# A minibinder on the sheet face of ribosomal protein bS6

The surface covered by this binder combines a patch of β-sheet, where nonpolar side chains lie among charged ones, with an adjoining loop and a tail rich in lysine and aspartate. It belongs to small ribosomal subunit protein bS6 from Buchnera aphidicola subsp. Baizongia pistaciae.

Target sequence: MRHYEIILLIHPDCSEKLPIMIEKFKKLVIGYKGRIHRLEDWGRRQLAYSINKLHKAHYFLMNIEVPSNCIQDLSNTFRYDDLVIRNIIMHVKKSVTEISPMLKSKEDKLDKKDRVVVS

Starting minibinder, 85 residues: GGPIEIIRQRDPYGLILILVRRDDKYYAAHEMPFTDIFEIIEVTKEEWEELDKDQKLYFDIANGKEVEYVRSAEEALKVMLEKLN

Predicted structure:
């Protein structure tokens, strides 16, 4: 059993199908005797930068505890679902991780393009 | 191997883009909106140059590619440099 954080970017026009999609993902987790520690619907968000030519995406977060073969089946399920634009699956040491719900650009010193060549 | 070239910039929309190349290996990493997560992809020479010249958007190039995810720009650079070996 490992802990995973999953972020899904879902096509913005499929809000009616979202409950059915989420129930399918939950059934898969439970079928592997996994646990769902956190589910967050971040809603539809306006992208300042298009992804797959879409200017909006529905963000959904899951923190789960599953065996590694479950994560492989979930990954395949996401890849073959045309409504899932991106699937981000990351192993974490412990679930119940607080994710920054909106990451603003941090102040840093990178105001311009920086090019370095190392021999 | 030959020299390693590393480019760090913000794209036109303020998200961080990192490009690395060495010999015939080309990689890009890009910040995901609303997260601290970065995507890492392998790109062709032509795609790398298009990103370097702001001629194409990262997510248009990344569409359909295999993606690796990491939690910071620093981790993205480290992973990409390891891939150049």
């Amino acid at each position: 059993m490992r802990h995973y954080e999953i972020i899904l970017l879902i096509h913005p026009d499929c809000s009616e199908k979202l409950p059915i999609m989420i129930e399918k993902f939950k059934k898969l987790v439970i079928g592997y005797k996994g646990r769902i520690h956190r589910l967050e619907d971040w809603g539809r968000r306006q992208l300042a930068y298009s992804i797959n030519k879409l200017h909006k995406a529905h963000y959904f977060l899951m923190n789960i505890e599953v065996p590694s073969n479950c994560i492989q089946d979930l990954s395949n399920t996401f890849r073959y679902d045309d409504l899932v634009i991106r699937n981000i699956i990351m192993h974490v040491k412990k679930s119940v991780t607080e994710i920054s719900p909106m990451l603003k650009s941090k102040e840093d010193k990178l105001d311009k393009k920086d090019r370095v060549v190392v021999s | 191997g030959g020299p390693i070239e590393i480019i760090r910039q913000r794209d036109p929309y303020g998200l961080i883009l990192i490009l690395v190349r060495r010999d015939d290996k080309y990689y890009a990493a890009h910040e995901m909106p609303f997260t601290d997560i970065f995507e890492i992809i392998e790109v062709t020479k032509e795609e790398w140059e298009e990103l370097d010249k702001d001629q194409k958007l990262y997510f248009d190039i990344a569409n359909g590619k295999e993606v690796e995810y990491v939690r910071s720009a620093e981790e993205a650079l480290k992973v990409m440099l390891e891939k150049l070996n």

All structures and binding outcomes here are computed, not measured. Each mutant is made from, and compared with, the best design so far, called the incumbent.

## The sheet face and the tail

Mutant 1 combines P33W and R71H, and is predicted to bind more loosely. In the incumbent, loop residue Pro33 rests against target Leu47 and Ile51, and its backbone hydrogen-bonds to target Tyr59. Arg71, in another binder loop, forms a salt bridge with target Glu5 and touches Met90.

The mutant cannot be placed reliably on the target. Tryptophan may crowd the proline's site, and the shorter, mostly neutral histidine may fail to pair with the glutamate, but the two effects cannot be separated. Both changes are dropped.

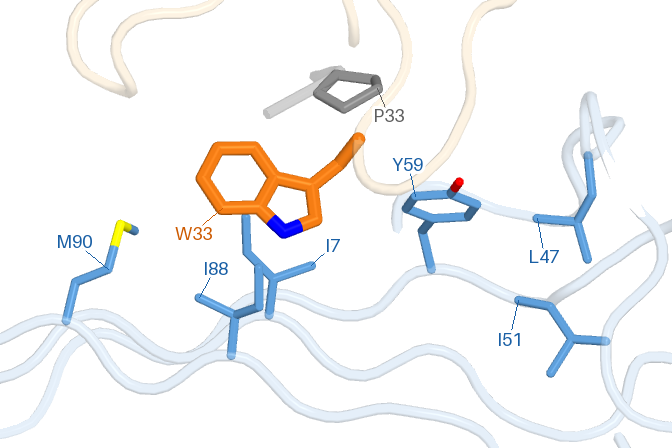
P33W near target Leu47, Ile51 and Tyr59, with the old side chain gray, the new one orange and target residues blue. In every panel, a dashed line is a polar contact in that particular model; the text counts only contacts that most of the models share.

For mutant 2, I4K, the computed verdict is neutral. Either residue at this loop position makes a backbone-to-backbone hydrogen bond with target Val118, which probably explains why the side chain matters little. The starting design stays.

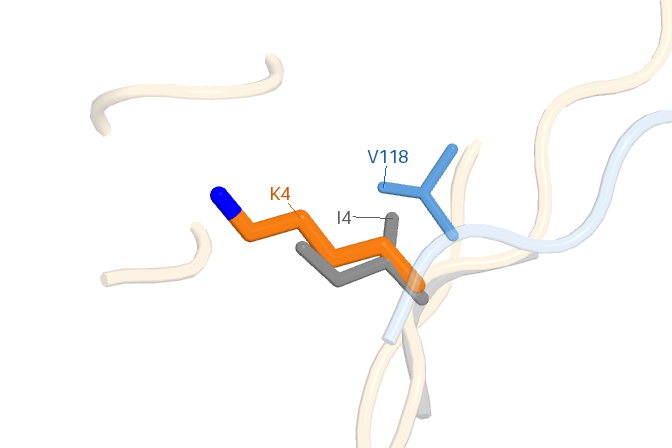
I4K beside target Val118.

Given Q9E and G14T, as in mutant 3, the binder will likely bind no differently. Position 9, on strand 1, lies against target Lys113 as either glutamine or glutamate. On strand 2, Thr14 gains packing and a backbone hydrogen bond with target Lys109, where glycine has no lasting partner. Binder Arg10 also approaches that lysine, so repulsion may offset the new contacts. Neither change is kept.

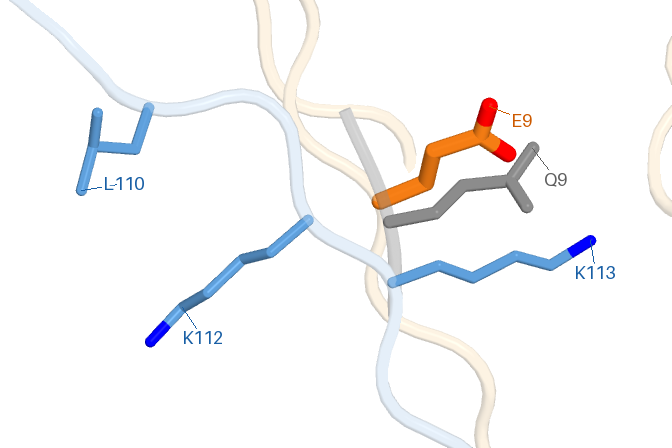
Q9E with target Leu110, Lys112 and Lys113.

## The central loop and its surroundings

Mutant 4, F34G, amounts to a predicted setback. Binder Phe34 reaches from the central loop to target Arg45, Gln46 and Tyr59, and with glycine no dependable binding arrangement emerges. Removing the ring plausibly costs both packing surface and loop rigidity. Phenylalanine stays.

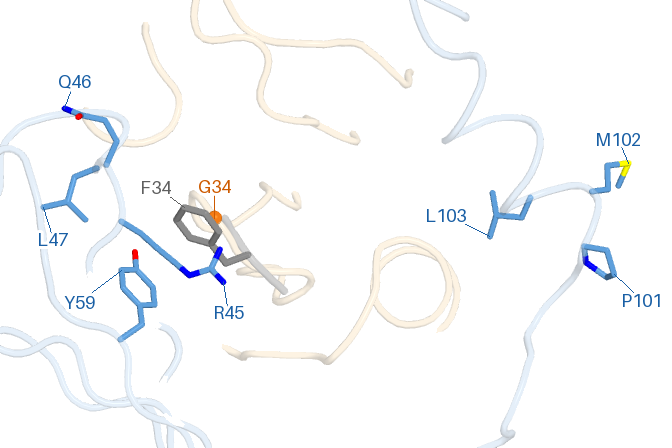
F34G among target Arg45, Gln46, Tyr59 and Met102.

In a word, the prediction for mutant 5, D36L, is worse. Asp36, in the same binder loop, only grazes target Leu103, yet leucine leaves the binder's placement uncertain. The contacts do not explain this, although aspartate often supports a turn in ways leucine cannot. The change is discarded.

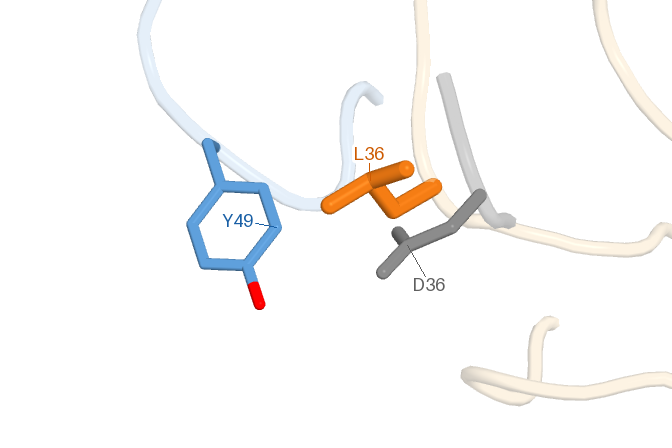
D36L with target Tyr49, the old binder superimposed on the new pose.

With R8I and F34Y, mutant 6 is modelled to bind more tightly. Position 8, on strand 1, keeps its backbone hydrogen bond to target Asp114. Tyr34 preserves the ring's packing against target Arg45, Gln46 and Tyr59, reaches Met102, and adds a hydrogen bond to the Gln46 backbone.

A hydroxyl that finds a partner without sacrificing packing is an attractive explanation, though R8I may contribute too. This mutant becomes the incumbent.

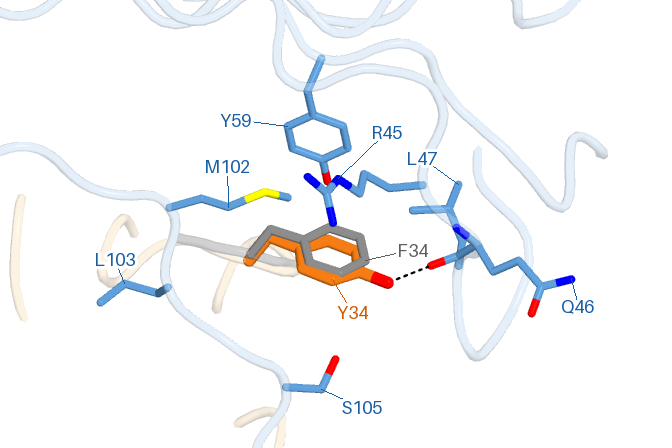
F34Y with target Arg45, Gln46, Tyr59 and Met102.

## Around target Tyr49

The computed verdict on mutant 7, Y13D, is a loss. Binder loop residue Tyr13 covers target Ala48 and Tyr49, whereas aspartate touches only Ala48. A small, charged group probably suits this uncharged patch less well. A salt bridge gained between binder Arg10 and target Asp108 does not rescue the mutant, and Tyr13 stays.

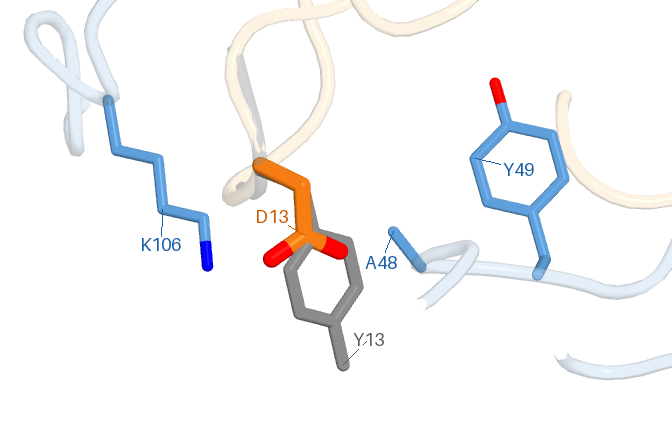
Y13D near target Ala48, Tyr49 and Lys106.

If the binder receives Y34F and Q55N, as in mutant 8, it is expected to bind far worse. Phenylalanine lacks the hydroxyl available for bonding to target Gln46, while asparagine shortens a helix 2 side chain that only brushes target Tyr49. The modelled complex is too uncertain to reveal new contacts, and neither change can be blamed alone. The incumbent stands.

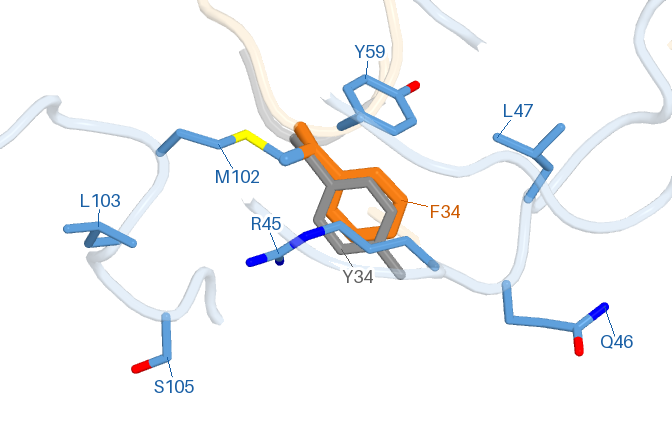
Y34F beside target Arg45, Gln46 and Tyr59.

Mutant 9, H30M, comes out as a predicted improvement. On binder strand 3, His30 both touches and hydrogen-bonds to target Tyr49, while methionine keeps only the packing. Binder Gln55 now settles against that tyrosine as binder Tyr13 leaves it, and Pro33 loses contact with target Ile51.

A flexible, nonpolar side chain may fit the aromatic ring well enough to outweigh a hydrogen bond, whose partners must first give up water. Met30 is carried forward.

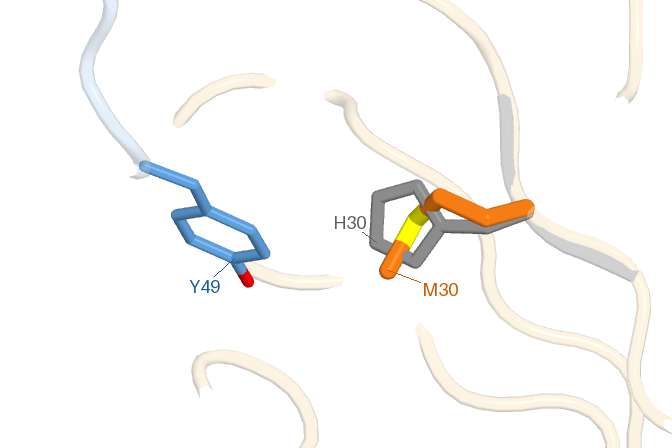
H30M against target Tyr49.

## The tail-facing strand and other sites

For mutant 10, with I7N, E31I and W48F, the one-word prediction is better. On strand 1, Asn7 gives up isoleucine's packing against target Lys113 and Arg115. On strand 3, Ile31 gives up glutamate's salt bridge to target Lys106. In helix 1, Phe48 loses tryptophan's glancing contact with target Arg115.

None of the new residues holds a steady contact with the target, so the interface does not explain the gain. An effect on the binder's own fold is possible. All three changes enter the incumbent.

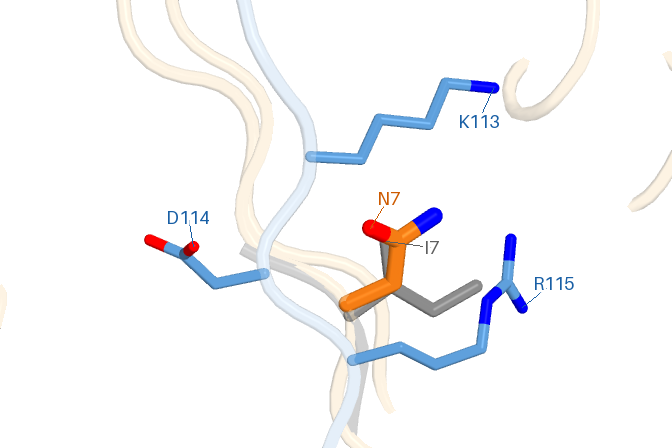
I7N with target Lys113, Asp114 and Arg115.

Mutant 11, carrying N7D and K56V, is predicted to hold the target more loosely. Position 7 remains without a regular partner, and Val56 in helix 2 touches target Tyr49 as lysine does. However, the binder shifts: its Tyr13 gains contacts with target Tyr49 and Asp114, while Tyr34 loses its packing against target Gln46 and Tyr69 leaves target Met90. Weaker seating on the sheet may be the cost. Both changes are rejected.

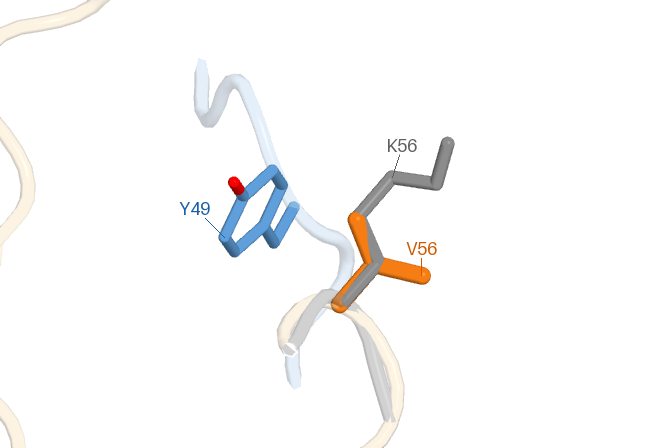
K56V at target Tyr49, with the old binder overlaid on the new pose.

For mutant 12, N7V with Y34F, the modelled verdict is a slight loss. Val7 restores packing against target Lys113 and Arg115. Phe34 keeps the ring contacts and touches target Met102, but loses the hydrogen bond to Gln46, and binder Met30 slips off target Tyr49.

This fits a useful role for the hydroxyl. Still, mutant 8 shares Y34F and fares far worse, so the accompanying changes or the background seem to matter. The incumbent is retained.

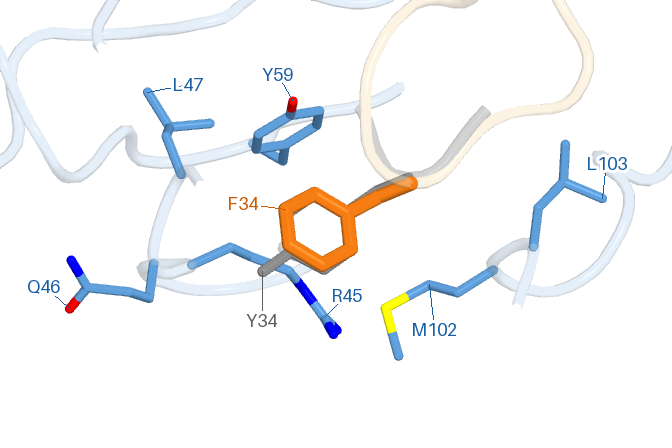
Y34F among target Gln46, Tyr59 and Met102.

## Loops around the interface

Given Y13W and R71K, mutant 13 is expected to bind far worse. Trp13 keeps tyrosine's contact with target Ala48 and adds Tyr49. Lys71 retains arginine's salt bridge to target Glu5 and its contact with Met90.

These local contacts do not account for so large a drop. As in mutant 11, binder Tyr34 and Tyr69 lose their packing against target Gln46 and Met90 respectively, hinting at a disturbed fit on the sheet. Neither change survives.

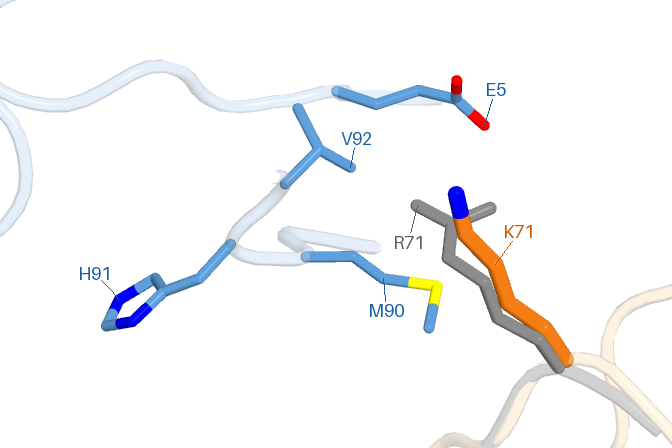
R71K near target Glu5, Met90 and Val92.

Mutant 14, Y34G with R71K, adds up to a large predicted setback. Glycine removes the ring that meets target Arg45, Gln46 and Tyr59, along with its hydroxyl, and lysine replaces the arginine paired with target Glu5. No trustworthy arrangement is found. Mutant 4 suggests that glycine alone is harmful here, though lysine may add to the damage. Both are set aside.

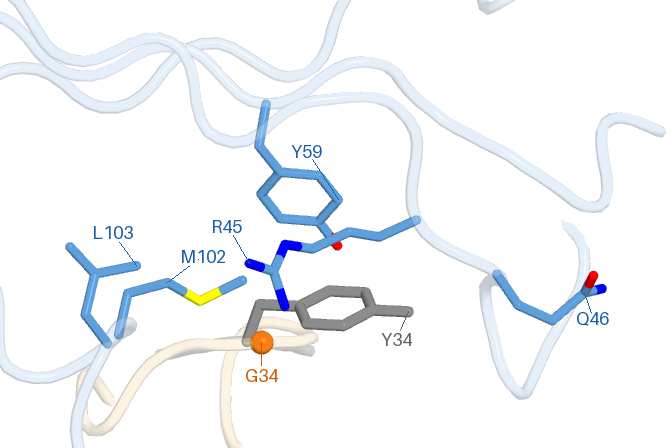
Y34G with target Arg45, Gln46 and Tyr59.

Put briefly, the prediction for mutant 15, E66P, is slightly better. Neither residue at this binder loop position makes lasting contact with the target. Proline may stiffen the loop, but the contacts offer no explanation. The change is kept.

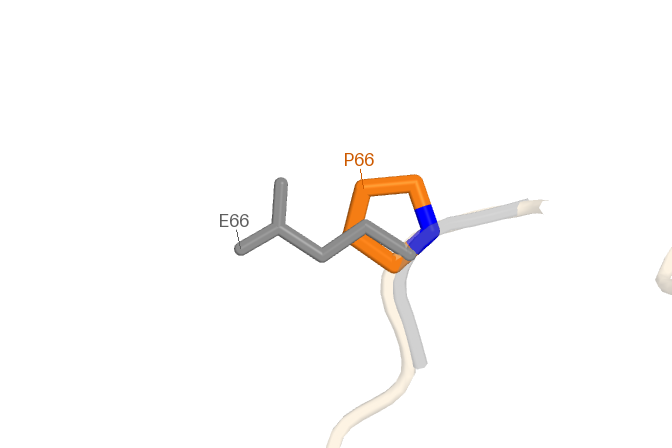
E66P, with no target residue near enough to be drawn.

## The whole interface

Mutant 15 is the best design overall, carrying I7N, R8I, H30M, E31I, F34Y, W48F and E66P. It is predicted to bind far better than the starting design, with moderate confidence in the modelled interface.

Final sequence: GGPIEINIQRDPYGLILILVRRDDKYYAAMIMPYTDIFEIIEVTKEEFEELDKDQKLYFDIANGKPVEYVRSAEEALKVMLEKLN

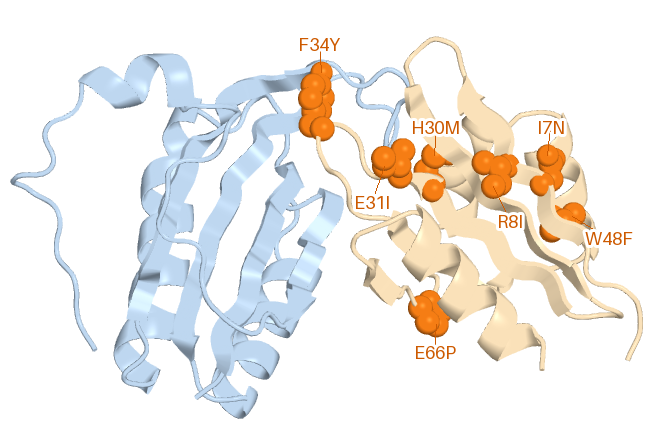
The final complex, with the target pale blue, the binder pale orange and side chains that differ from the start as orange spheres.

The predictions favor an aromatic residue at binder position 34, preferably tyrosine, which can both pack and hydrogen-bond at target Gln46. Around target Tyr49 they favor methionine over histidine at binder position 30, alongside binder Asp11, Leu15, Gln55, Lys56 and Phe59, with Tyr13 against target Ala48.

The favored design also keeps Pro33 against target Leu47 and covers the nonpolar patch at target Ile88 and Met90 with Met32, Ile37 and Tyr69. Binder Glu39 and Arg71 supply opposite charges for target Arg86 and Glu5. None of these binder residues is tested alone, so their roles are inferred from contacts.

The predictions argue against glycine at binder position 34, leucine at 36 and aspartate at 13. They also disfavor the pairs P33W with R71H, N7D with K56V, Y34F with Q55N, and Y13W with R71K. Overall, they favor preserving the fit on the target's sheet and adjoining loop over adding contacts along its tail.